The target is a tail fiber assembly protein, or possibly one domain of it. The site lies mostly along a helical stretch that mixes hydrophobic and charged side chains, with a few loop and strand residues nearby.

Target sequence: MYKLAENGVVRLSDSALIPLTEENRDYRFYLEWLAAGNEPEPQYTEAELAALAYAEGHVREIVWRDAQLVDVADQLLKIEDDDPTAFSTPANWRAYRVQLRAWTEGAVHYPDIAHRPVRPVGD

Starting binder, a 68-residue minibinder: MDEEFAEILIEIVKELIIKLLRGGRERVDDDEIKKVVSKYFKKQGIEDPRLFKFTLRLVRRVFRSMNR

Folding the sequences together gives this model.
Amino acid sequence: MYKLAENGVVRLSDSALIPLTEENRDYRFYLEWLAAGNEPEPQYTEAELAALAYAEGHVREIVWRDAQLVDVADQLLKIEDDDPTAFSTPANWRAYRVQLRAWTEGAVHYPDIAHRPVRPVGD
Amino acid sequence: MDEEFAEILIEIVKELIIKLLRGGRERVDDDEIKKVVSKYFKKQGIEDPRLFKFTLRLVRRVFRSMNR
């Protein structure tokens, strides 16, 4: 009879969206329906939940990876300019950049944070 | 890019994914991307045209990799 929604409960018979307030008569009917031992349809299927979780990780890794690519470019320029705040070697930063570019959808373990490319460390 | 922006971006992508899956489609229309991004920007009170264009590019990129 009902399905969970972000902003309330949907009555399936007429698609009415019922707000989550006891001041609403339809919401009080829903609560009685629950008390009778009934359960609403979930908002999302298991497949939808899996897709949402993957999407969240994917967006996070895109944002992170893009920031890392900017930082790689900055470090390489600093090394070229003999900036004392730069560290590691051009070879290490270029290798990291290759790994970052490969860190995309389809890569093994992507988008698992634990398997991110490893940033060069200071000497 | 701060965590608040990343959360907005995540919510935009989540909404588009649900629309895609429930519509039985293989790709997300660019007009839908624009609509949803505009919706969330209005909701957050963001009136920055450069940030809007940047966000569109990121969302398009997310779905480009999925739409192969």

The binder's helix 1 runs along the target from Y44 and E48 to V59, while its helix 3 sits by the target's H58, D66 and E105. Each design mutates the best one so far, the incumbent. All structures and outcomes here come from a prediction model, not from lab measurements.

The first design combines I17M and V62A. On helix 1, I17 rests against target A55; on helix 3, V62 only grazes target H58, V59 and I62. Would the pair be worth keeping?

Prediction: Yes, modelled binding improves, and this becomes the incumbent. M17 packs against target A51, and A62 makes a backbone hydrogen bond to target H58. A smaller side chain may let helix 3 settle closer, but neither mutation can be credited alone.

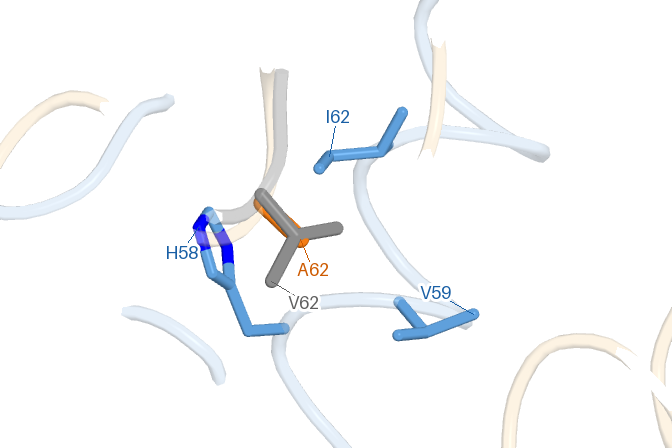
V62A beside target H58, V59 and I62, with the old side chain gray, the new one orange and target residues blue. These views use one predicted model apiece and draw its polar contacts as dashes; the text goes by what most predictions agree on, which may be fewer bonds.

Next come R61S and A62G. Binder R61 forms a salt bridge with target D66, close to the like-charged target R65, and A62 has its backbone bond to target H58. Would these mutations be expected to mature affinity?

Prediction: No, computed affinity erodes sharply. S61 merely brushes target E105, and G62 hardly meets target H58. The lost salt bridge could be responsible, as could glycine's tendency to loosen a helix.

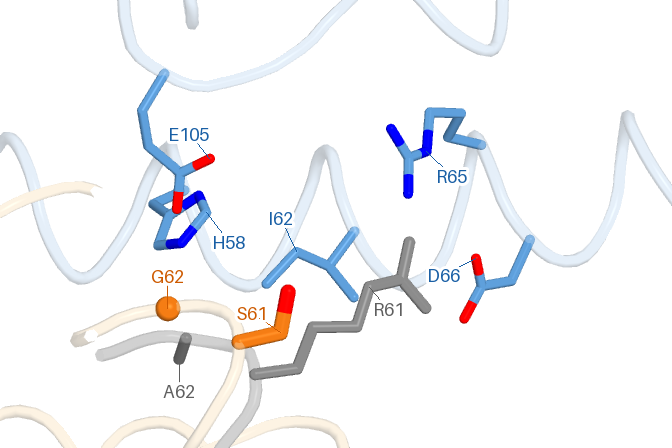
R61S and A62G with target H58, I62, R65, D66 and E105.

I10N changes a helix 1 isoleucine that lies against target E56 and V59. Is this variant predicted to bind more tightly than the incumbent?

Prediction: No, it comes out far weaker. The binder adopts a different pose, with N10 against target R60. Polar asparagine is probably a poor substitute where a hydrophobic side chain helped position the helix.

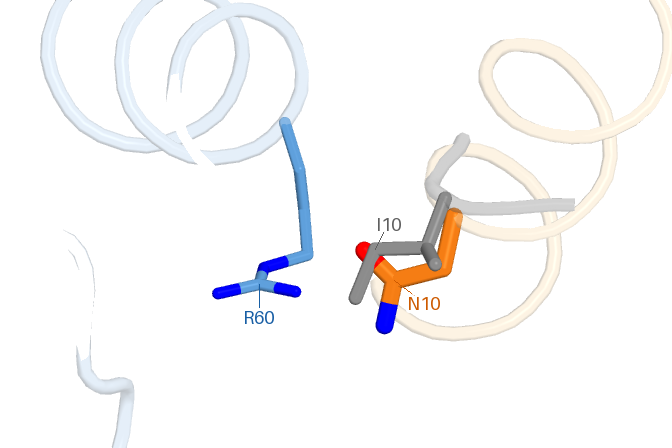
I10N near target R60, with the old binder laid onto the new pose.

K14A shortens a helix 1 lysine that packs against target L52 and E56 and forms a salt bridge with the latter. Keep or toss?

Prediction: Toss; modelled binding worsens. A14 only skims target L52 and A55. Binder V13 and M17 pick up target A55, and M17 also reaches target Y54, but this apparently cannot replace the lysine's reach and charge.

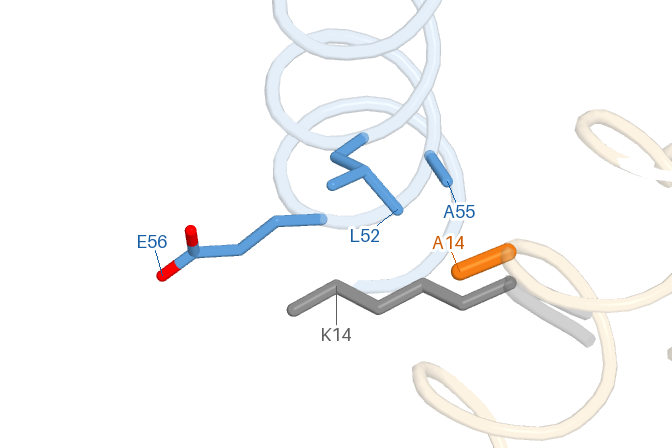
K14A with target L52, A55 and E56.

L21R puts arginine in place of a helix 1 leucine that leans on target E48. If adopted, would it be worth keeping?

Prediction: No, predicted binding declines steeply. The model cannot place this binder with confidence, so there are no reliable contacts to explain the loss. An arginine near a glutamate is no guarantee of a useful salt bridge.

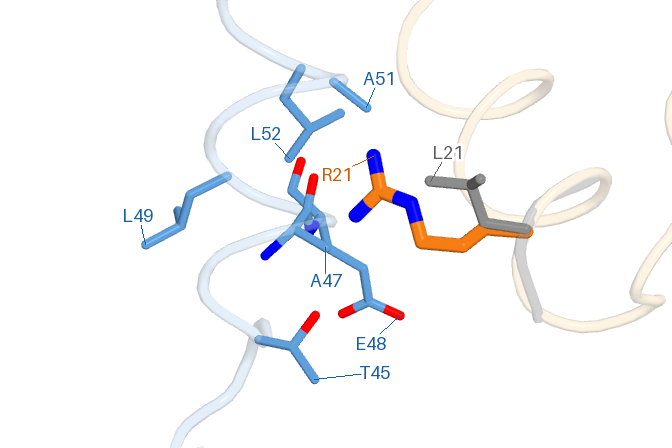
L21R laid onto the earlier design's pose, near target T45, A47, E48, L49, A51 and L52.

G23E adds an acidic side chain to helix 1, where the glycine has no lasting contact with the target. Would it count as affinity-maturing in the model?

Prediction: No, computed affinity stays about flat. E23 does not engage the target either, which probably explains the result. Binder M17 shifts from target A51 to Y54 and A55, among other packing changes, with no net benefit.

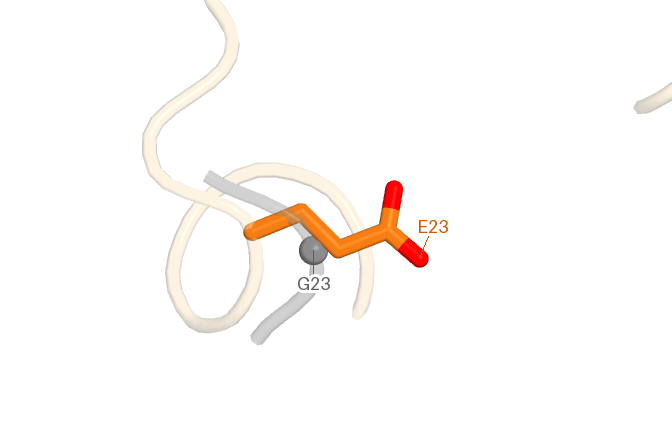
G23E, with no target residue close enough to be drawn.

A62S adds a hydroxyl to the helix 3 alanine whose backbone bonds to target H58. Is the variant expected to bind more tightly?

Prediction: No, modelled binding is essentially unchanged. S62 keeps the same backbone hydrogen bond, and its hydroxyl seems to add nothing. The incumbent retains alanine.

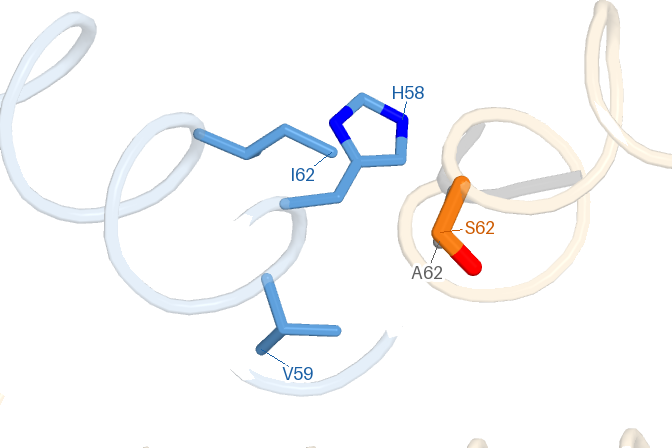
A62S with target H58, V59 and I62.

R61F and A62T come together on helix 3, where R61 pairs with target D66 near target R65, and A62 bonds to target H58. Keep them or toss them?

Prediction: Toss; predicted binding worsens. F61 packs against target I62, and T62 against target H58 and I62, while binder K14 loses its packing on target E56. The new packing may not repay the lost salt bridge and backbone bond, though the two mutations cannot be separated.

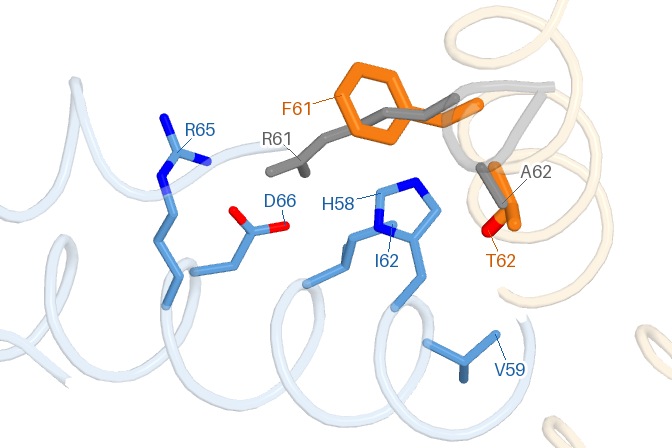
R61F and A62T with target H58, V59, I62, R65 and D66.

I18L swaps isomers on helix 1, where the isoleucine nestles against target Y44, E48 and L52. Would it be worth adopting?

Prediction: Not especially; computed binding barely changes. L18 holds target Y44 and E48 but lets go of L52, and binder R22 adds packing against target E48. This spot appears to accept either hydrophobic shape.

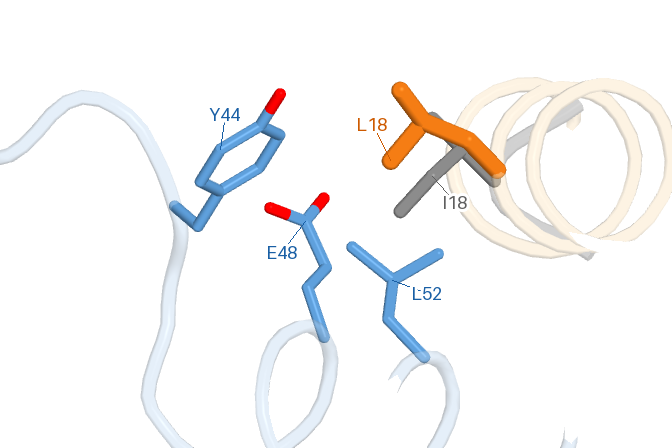
I18L with target Y44, E48 and L52.

M1L and S65D alter opposite ends of the binder. M1, in a loop, rests on target V63, and S65, on helix 3, touches target E105. Would the pair be predicted to mature affinity?

Prediction: No, modelled affinity stays level. L1 only grazes target V63, and D65 still packs against target E105 despite their shared negative charge. The contacts don't explain why that repulsion carries no evident cost.

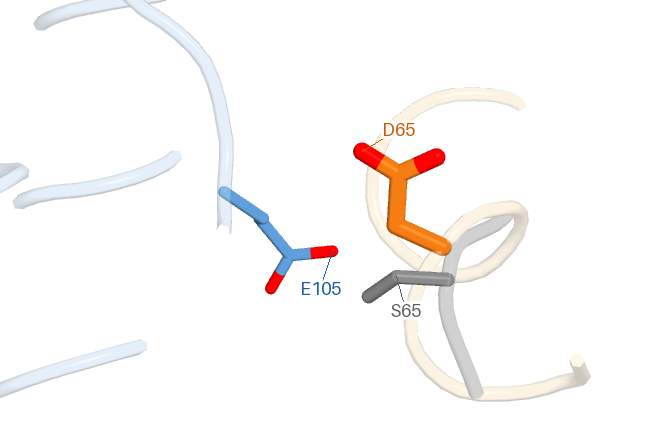
S65D beside target E105.

K14R exchanges one positive side chain for another on helix 1. The lysine lies across target L52 and E56, with a salt bridge to E56. Does the variant bind more tightly in the model?

Prediction: No, predicted binding is far weaker. R14 keeps the salt bridge but leaves target L52. Binder I10 loses target V59, and binder I18 loses target Y44 and E48, although other contacts form. Charge alone seems insufficient, and arginine's broader head may push the helix out of place.

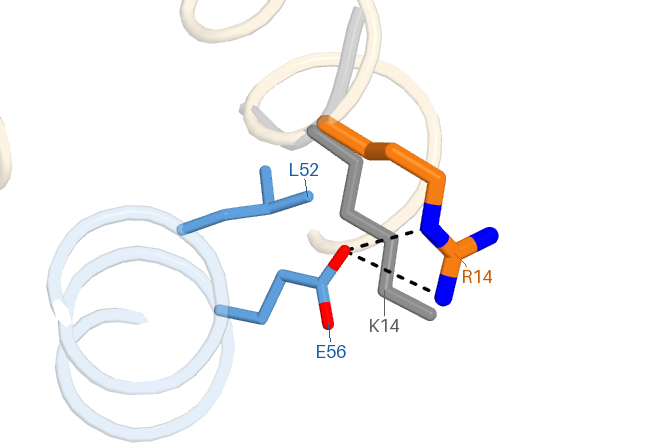
K14R with target L52 and E56, the old binder laid onto the new pose.

A6L enlarges an alanine early in helix 1 that makes no consistent contact with the target. Is it one to keep or to toss?

Prediction: Keep; computed binding improves, and A6L joins I17M and V62A in the incumbent. L6 reaches target R60 and V63. Binder V13 gains target A55, while binder I10 gives up target V59. Leucine probably extends the hydrophobic face of the helix, covering the valine and the nonpolar stem of the arginine.

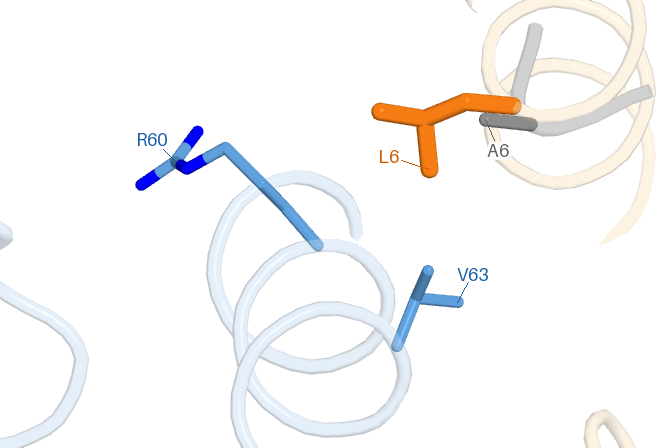
A6L with target R60 and V63.

P49R and A62I both fall on helix 3. P49 has no regular partner on the target, and A62 makes its backbone bond to target H58. Would these two be worth keeping?

Prediction: Not especially; modelled binding hardly moves. R49 also finds no partner, while binder I62 trades the backbone bond for packing against target V59 and I62. Binder E3 gains a salt bridge to target R60, but binder V13 and R61 lose some packing. The gains and losses may simply cancel.

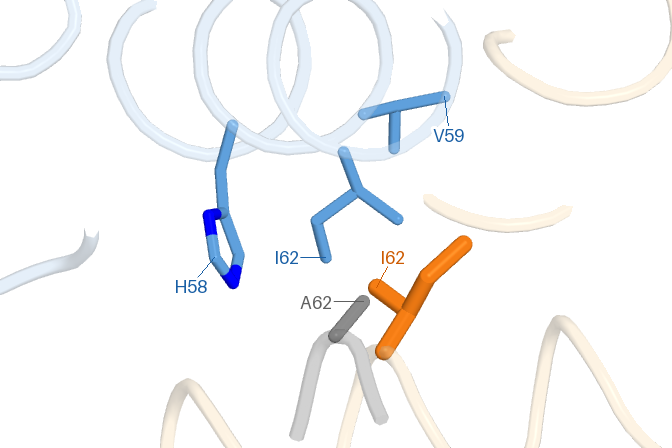
A62I with target H58, V59 and I62.

R22H and R61Q replace two binder arginines. On helix 1, R22 forms a salt bridge with target E48 and a hydrogen bond to the backbone of target Q43, close to the positive target K3. R61 pairs with target D66 and now also rests on target I62. Is this expected to be an affinity-maturing change?

Prediction: No, it erodes predicted affinity. H22 makes no lasting contact, and Q61 keeps only the packing against target I62. Binder R57 takes over the bridge to target D66, apparently without making up for the lost interactions. Either mutation, or both, could be responsible.

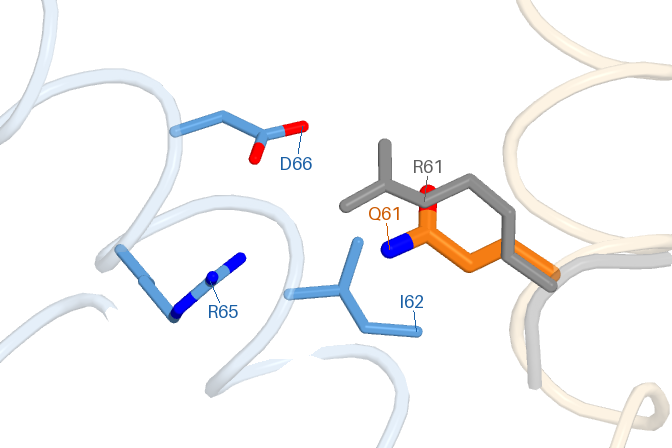
R61Q with target I62, R65 and D66.

I18L returns, now with R68Q. Binder I18 sits against target Y44, E48 and L52, while R68, in the terminal loop, has no settled contact. Is this design predicted to bind more tightly?

Prediction: No, computed binding is much the same. L18 again touches target Y44 and E48, and Q68 stays unengaged. Binder I10 and L58 gain packing against target V59 and I62, respectively, to no clear advantage. Leucine again looks like an even trade at position 18.

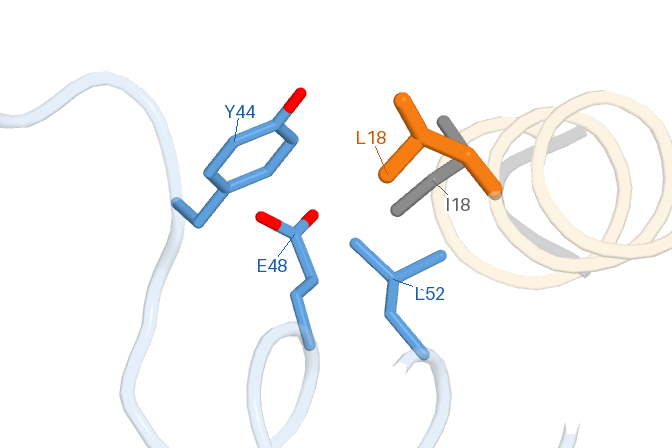
I18L beside target Y44, E48 and L52.

I10H is paired with I18L on helix 1. In the incumbent, I10 lies against target E56, and I18 against target Y44, E48 and L52. Keep or toss?

Prediction: Toss; modelled binding worsens. H10 adds a hydrogen bond to target E56, and L18 touches target Y44 and L52, but binder L6 loses target R60 and V63. Since I18L is about neutral in other designs, histidine is the likelier cause, perhaps by shifting the start of the helix.

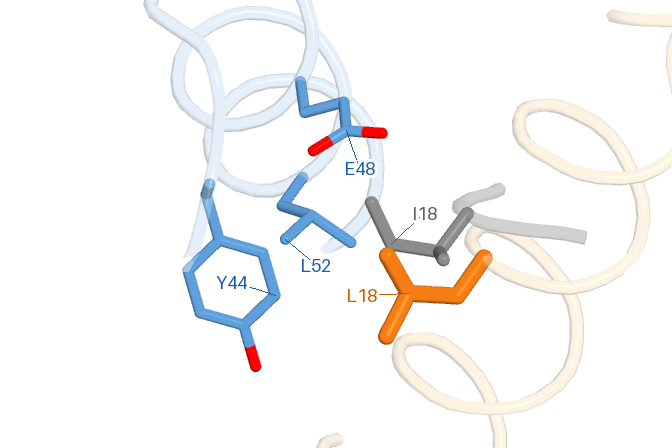
I18L among target Y44, E48 and L52.

M66L replaces a helix 3 methionine that has no persistent contact with the target. Would it be worth adopting?

Prediction: Not especially; predicted binding barely changes. L66 likewise stays out of the interface, which is probably why it matters little, even though binder R22 gains packing against target Y44.

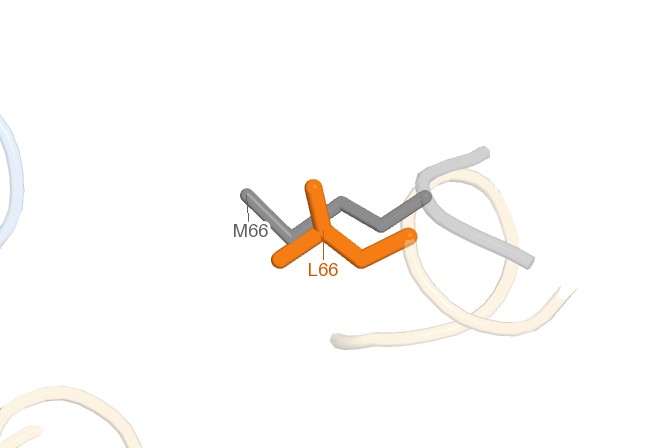
M66L, with no target residue near enough to be drawn.

The best design overall carries A6L, I17M and V62A. It is predicted to bind better than the starting binder, and its interface is modelled with confidence.

Final sequence: MDEEFLEILIEIVKELMIKLLRGGRERVDDDEIKKVVSKYFKKQGIEDPRLFKFTLRLVRRAFRSMNR

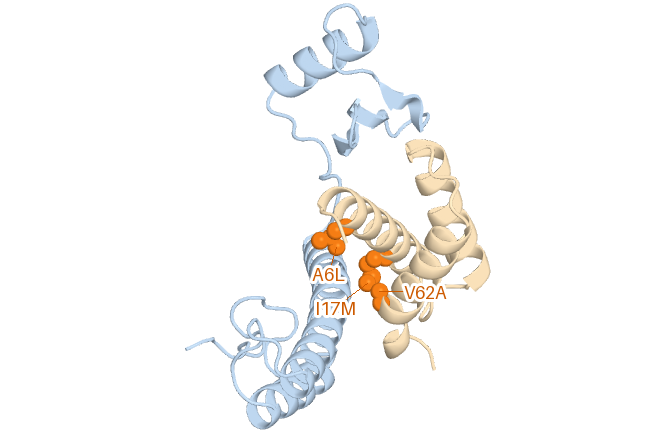
The whole final complex, with the target pale blue, the binder pale orange and side chains that differ from the start as orange spheres.

Against this target, the predictions favor a long, largely hydrophobic face on binder helix 1. L6, I10, V13, M17, I18 and L21 together cover the target from V63 back to Y44. Leucine at binder position 6 is the only gain traced to a single mutation, since methionine at 17 shares its credit with alanine at 62. Position 18 accepts isoleucine or leucine. Position 14 favors lysine, perhaps more for its fit against target L52 than for its salt bridge, which is absent from the final model.

Around that face, the predictions favor keeping binder R22 by target Q43 and E48, and binder R61 by target D66, although neither arginine is mutated on its own. Binder position 62 is fairly permissive: serine does about as well as alanine, and so does isoleucine alongside P49R. The changes to avoid are polar residues at 10, alanine or arginine at 14, and arginine at 21. Mutations at positions that remain out of contact, such as 23 and 66, bring no predicted gain.